Researcher: The target is a bacterial RelE/ParE family toxin from a type II toxin-antitoxin system: MAYSVRIKRSAVKALGRIPKHDRVRIVDAIDGLAEHPHAGSSLKGGLRGLRRLRVGVYRVVYEVQDAALVILVVRVAHRGTVYRY

The starting nanobody is: QLQLVESGGGLVQAGGSLRLSCTASGFSIVMGWFRQGPGKEREFVASIKTNRGTTNYADSVKGRFTISRDNAKNTLYLQMNSLKSEDTAVYYCAAANSWPRGGEITPSQFAYWGKGTRVTVSS

The predicted pose of the binder on its target:
Amino acid sequence: MAYSVRIKRSAVKALGRIPKHDRVRIVDAIDGLAEHPHAGSSLKGGLRGLRRLRVGVYRVVYEVQDAALVILVVRVAHRGTVYRY
Amino acid sequence: QLQLVESGGGLVQAGGSLRLSCTASGFSIVMGWFRQGPGKEREFVASIKTNRGTTNYADSVKGRFTISRDNAKNTLYLQMNSLKSEDTAVYYCAAANSWPRGGEITPSQFAYWGKGTRVTVSS
């Protein structure tokens, strides 16, 4: 049974500001998480419970909610800024 | 937050055509059209993934309706041809931050809605 994918509005807005070429690749990678929810790496420390997927110079931070079968994408940003608010 | 404004509804004779528009205030992952006829629940009409332009249609409109999007204007269109009296409904623009998973596409999968535009098809 595949996971559903949800993307926080702030991450959708960030995607809208990313050039189309990169955005297409990022959205395709996010869609693939439905079949491979653990493709990204586990994060530690203050980001414990989240995972990171690498797509070129961008990073997708997401949570796998196993009980609900949901992947929640919480952030999409350049690798140099993804862990800052 | 995300605002959706429909236009283009009206009265049209059976066999005729209408084009609905929906202007969005920002980017979204999936946009679509739903409709609600008198005494019925909202039903799916068509959707488009904004990224690749992948479309889905309800069987009842396939071949007659075309969904499309103008990326530069953040505007969604529904071209409705060969209209039938059964197409009479309020048409709603909708947007989602997720895309549907297998099976039926339902209103609960969409987080943002316009106020609707009425289409009446006369015989």

Where do they meet?

Modeller: Along a target strand and the neighbouring helices. Numbering each chain sequentially, with no antibody scheme, binder N97 hydrogen-bonds backbone to backbone with target I7. Binder F27 rests against target V12, G16 and R23, while binder R52 and W99 engage the target's acidic D28 and D31, respectively. All structures and outcomes here are computed, with no experiments behind them.

Researcher: How is binding affected by the nanobody swaps F27->T, S28->V, N51->M and W99->K?

Modeller: Very negatively, in the prediction, with no reliable binding pose. F27's ring is gone, as is W99's, which lies against target I7 and D31. Losing two aromatics is a plausible cause, but the four swaps can't be separated.

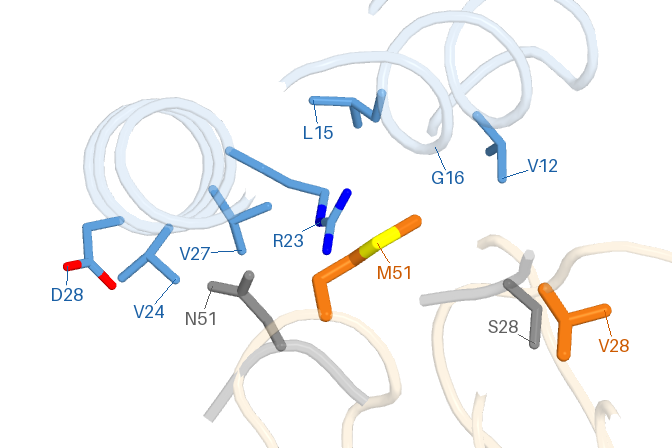
Binder swaps N51->M and S28->V near target V12, V24 and V27, with old side chains gray, new ones orange and target residues blue. The close-ups each come from a single predicted structure, whose polar contacts are dashed; the discussion ignores those that don't recur across predictions.

Researcher: Is the mutant with R52->K, N97->Q, R101->I and Y112->D a gain, a loss or neutral?

Modeller: A predicted loss, and its placement is uncertain. The original R52 forms a salt bridge with target D28, N97 touches target V12, and R101 touches target A2. Disturbing any of these might matter.

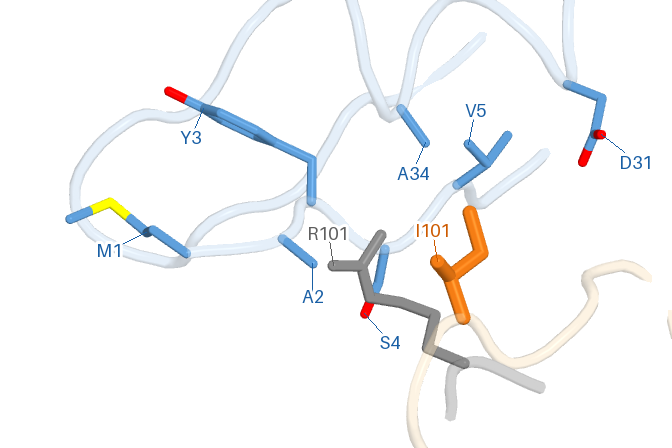
Binder R101->I near target A2, S4 and D31.

Researcher: Do R52->G, N97->L, R101->K and S108->A strengthen or weaken binding?

Modeller: They're predicted to weaken it greatly, leaving no dependable pose. Glycine cannot keep the salt bridge to target D28, though the other swaps may contribute.

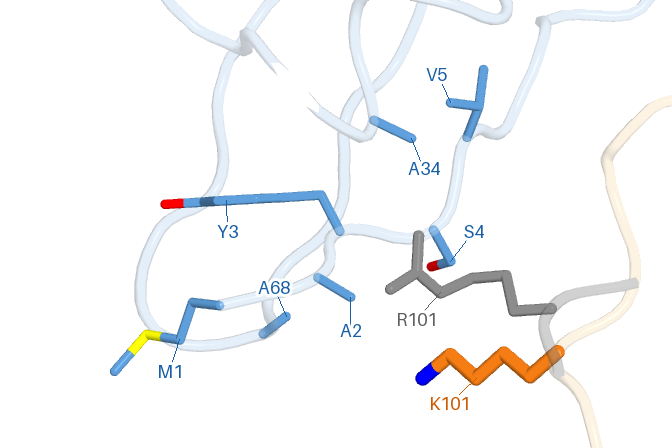
Binder R101->K near target A2, Y3 and S4.

Researcher: What does N97->W alone do?

Modeller: It lowers predicted binding, and no clear pose emerges. Asparagine sits close to target I7 and V12, so the much bigger indole may disrupt the backbone pairing.

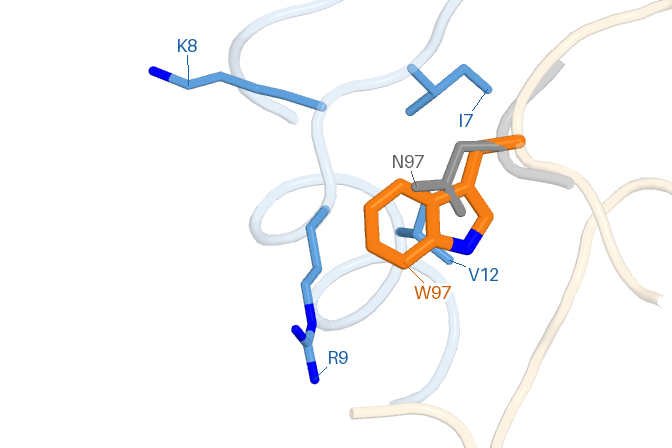
Binder N97->W near target I7, R9 and V12.

Researcher: How would you label S28->T, R52->G, N97->F and R101->K together?

Modeller: A large predicted loss, again without a trustworthy pose. This mutant removes target D28's partner and puts a ring beside target I7, and either could hurt. The starting design remains the current lead.

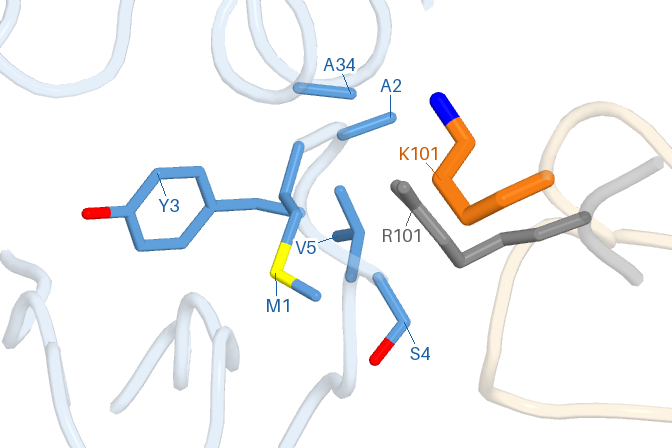
Binder R101->K near target A2, V5 and A34.

Researcher: Is N97->D expected to strengthen or weaken binding?

Modeller: Expected to strengthen it, and this becomes the current lead. Aspartate keeps the backbone bond to target I7 and the contact with V12, and adds a salt bridge to target R9. A complementary charge in nearly the same shape probably explains the gain.

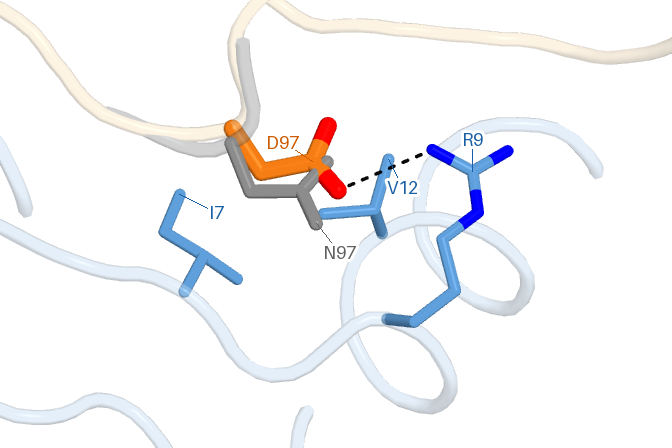
Binder N97->D near target I7, R9 and V12.

Researcher: How does binding respond to T50->W?

Modeller: Negatively, as modelled. Threonine has no consistent contact, whereas tryptophan reaches target R23 and V24, and binder K49 gains a salt bridge to target D31. These added contacts don't explain the decline.

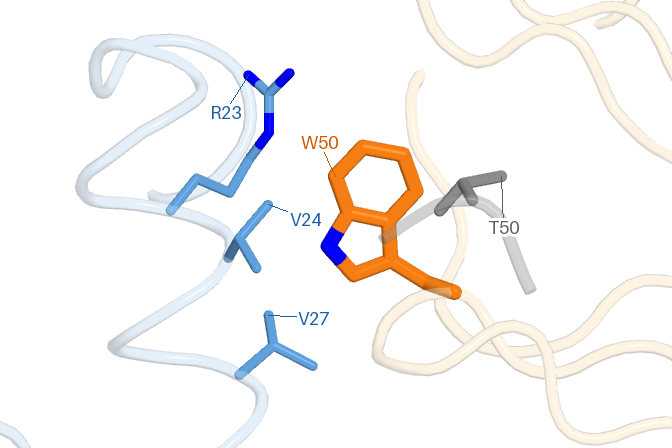
Binder T50->W near target R23, V24 and V27.

Researcher: Gain, loss or neutral for F27->R?

Modeller: A large predicted loss, with no convincing pose. In the current lead, phenylalanine nestles among target V12, L15, G16 and R23. Arginine probably suits that largely nonpolar patch poorly, especially with positive charge already nearby.

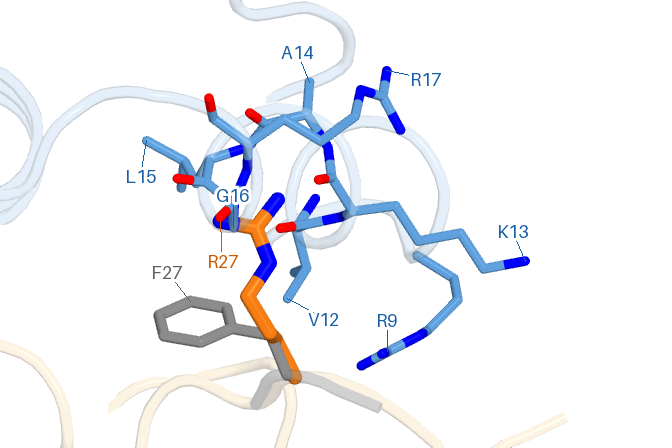
Binder F27->R, overlaid on the earlier design's pose, near target V12, L15 and G16.

Researcher: Does G26->R make binding stronger or weaker?

Modeller: Much weaker, by prediction, and the complex becomes uncertain. Glycine only grazes target R9. Arginine might repel that residue, or the loop may need glycine's flexibility.

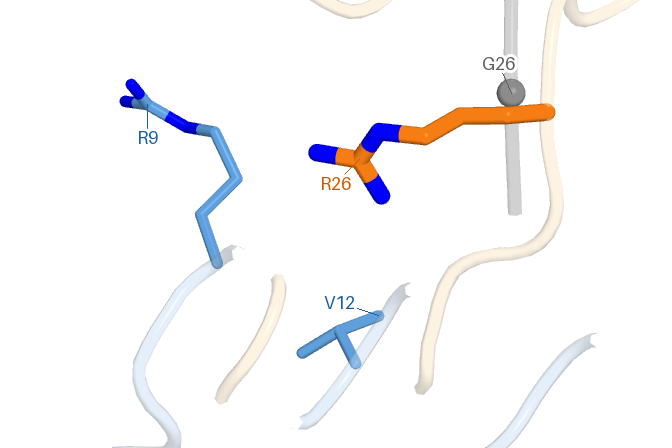
Binder G26->R near target R9 and V12.

Researcher: How is binding affected by D97->S?

Modeller: The predicted effect is strongly negative, with no settled pose. Serine cannot form the salt bridge to target R9 and offers less surface to target V12, which may account for the drop.

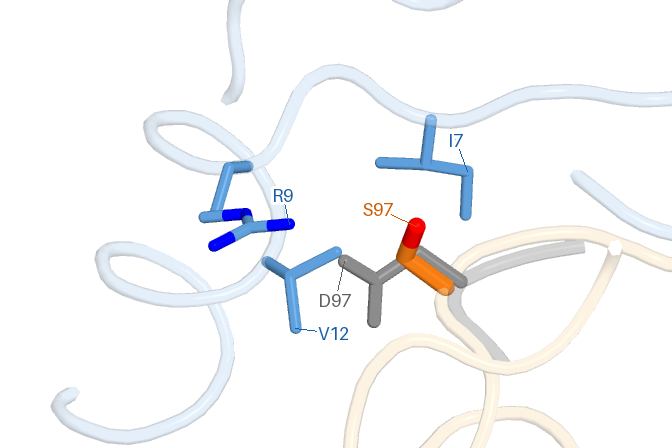
Binder D97->S near target I7, R9 and V12.

Researcher: Which label fits P100->R?

Modeller: A predicted gain, so R100 joins D97 in the current lead. Proline makes no lasting contact, while arginine lies against target S4. Binder R101 shifts from target S4 to D31 and E35, and binder K49 forms a salt bridge with target D31. Replacing proline may let the loop settle toward that acidic patch.

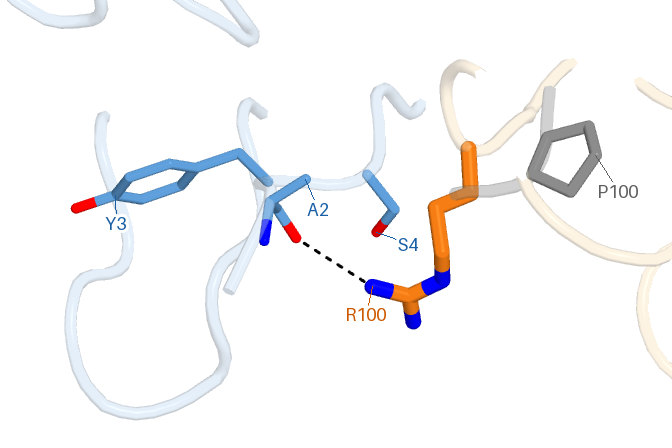
Binder P100->R near target A2, Y3 and S4.

Researcher: On this background, does T50->W strengthen or weaken binding?

Modeller: It's predicted to weaken it again. Unlike threonine, tryptophan covers target K20, R23, V24 and V27, but binder I29 loses touch with target V12. Fitting the ring may cost packing elsewhere.

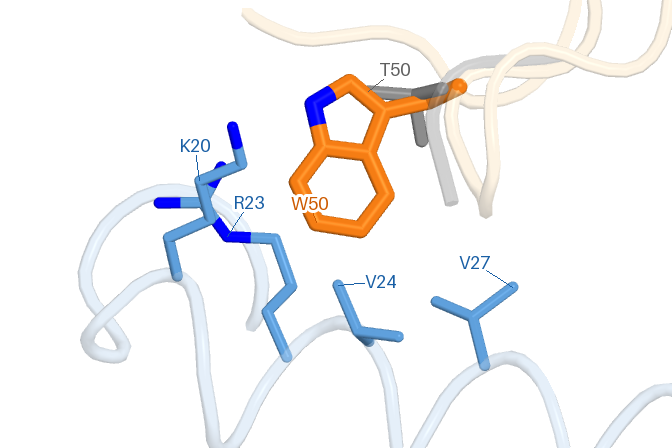
Binder T50->W near target K20, R23, V24 and V27.

Researcher: What is the effect of R101->T?

Modeller: Predicted binding falls. In the current lead, arginine forms salt bridges with target D31 and E35, whereas threonine merely brushes target A2. Binder W99 also loses contact with target I30. The acidic patch seems to favor a long, positive side chain.

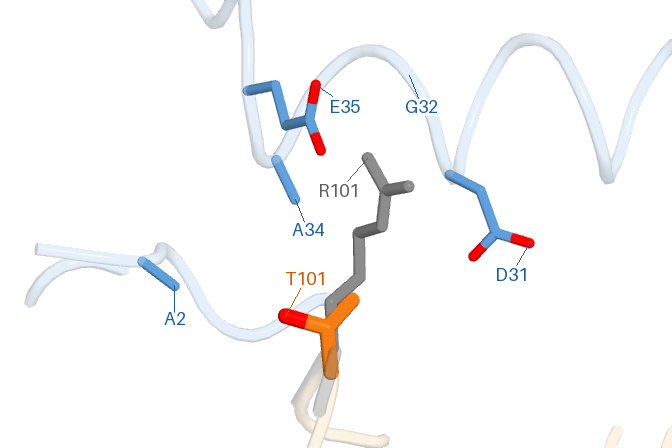
Binder R101->T near target A2, D31 and E35.

Researcher: Is S28->T a gain, a loss or neutral?

Modeller: Neutral: predicted binding stays about the same, and the current lead keeps serine. Both residues only skim target R9 and V12, so the extra methyl apparently has little to do.

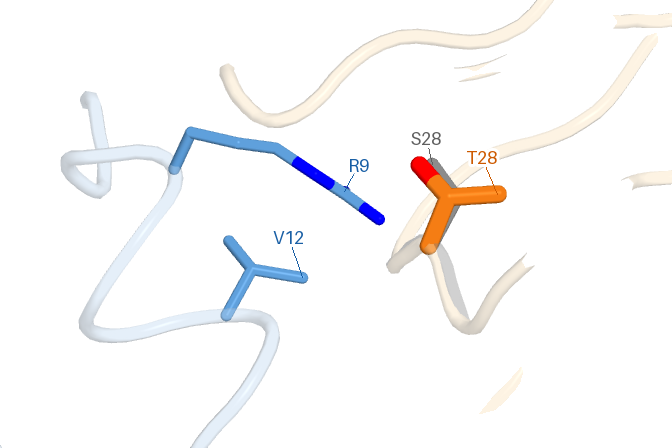
Binder S28->T near target R9 and V12.

Researcher: Do K49->M, T50->W, D97->L and Y112->D together strengthen or weaken binding?

Modeller: They're predicted to strengthen it, and all four enter the current lead. Binder D112 forms a salt bridge to target R9, which tyrosine hardly reaches. Binder L97 gives up aspartate's bridge and lies against R9 instead, keeping the backbone bond to target I7. Binder W50 covers target K20, R23, V24 and V27, and binder M49 touches target D31 without lysine's salt bridge.

Meanwhile, binder F27 loses its backbone hydrogen bond to target R9, and binder I29 leaves target I7 and V12. No single swap can take the credit. Since T50->W alone is unfavorable on both earlier backgrounds, context may matter here.

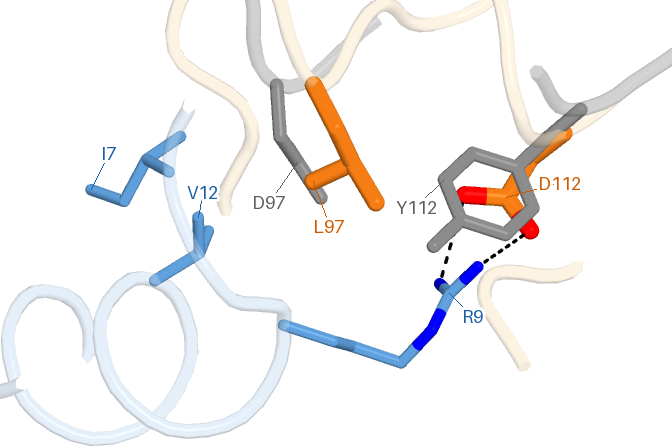
Binder D97->L and Y112->D near target I7, R9 and V12.

Researcher: How is binding affected by the reversal L97->D?

Modeller: Very negatively, in the prediction, so leucine stays. Binder D97 regains its salt bridge to target R9 and its contact with V12, but binder D112 loses its own bridge, and binder R100 leaves target Y3. The two aspartates probably compete for one arginine and may repel each other. That would explain why D97 helps alongside Y112 yet hurts here.

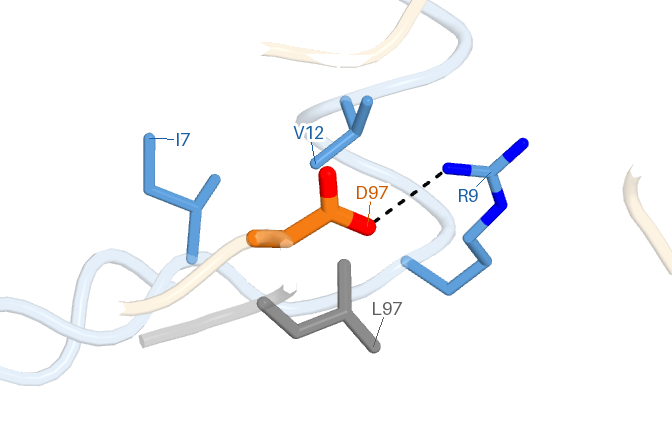
Binder L97->D near target I7, R9 and V12.

Researcher: Which design comes out best overall?

Modeller: The one carrying K49->M, T50->W, N97->L, P100->R and Y112->D. It has a confidently modelled interface and is predicted to bind far better than the start: QLQLVESGGGLVQAGGSLRLSCTASGFSIVMGWFRQGPGKEREFVASIMWNRGTTNYADSVKGRFTISRDNAKNTLYLQMNSLKSEDTAVYYCAAALSWRRGGEITPSQFADWGKGTRVTVSS

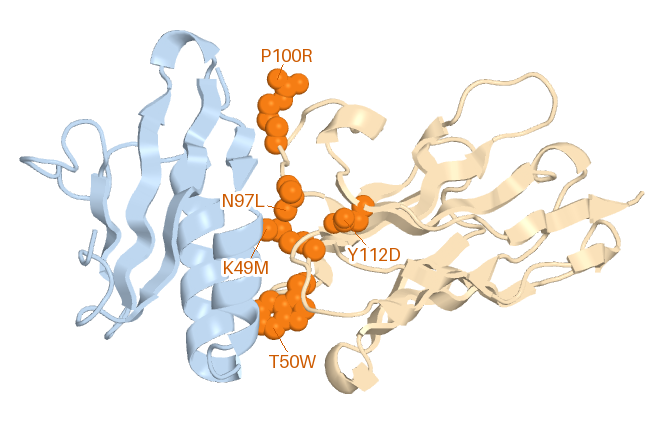
The whole final complex, with the target pale blue, the binder pale orange and side chains that differ from the start as orange spheres.

Researcher: What does this target want from a binder?

Modeller: The predictions favor backbone pairing with its strand, from binder 97 to target I7 and from binder W99 to target V5, with arginine rather than proline at binder 100. On the helices, they favor binder aromatics: F27 against target V12 and L15, and W99 against target I30. Binder W50 is part of an improvement only together with M49, L97 and D112.

They also favor matched charges: binder R52 for target D28, binder R101 for target D31 and E35, and a single acidic partner for target R9, best supplied here by binder D112 with leucine at 97. On the binder, they argue against acids at both 97 and 112, arginine at 26 or 27, tryptophan or serine at 97, and a short neutral residue such as threonine at 101.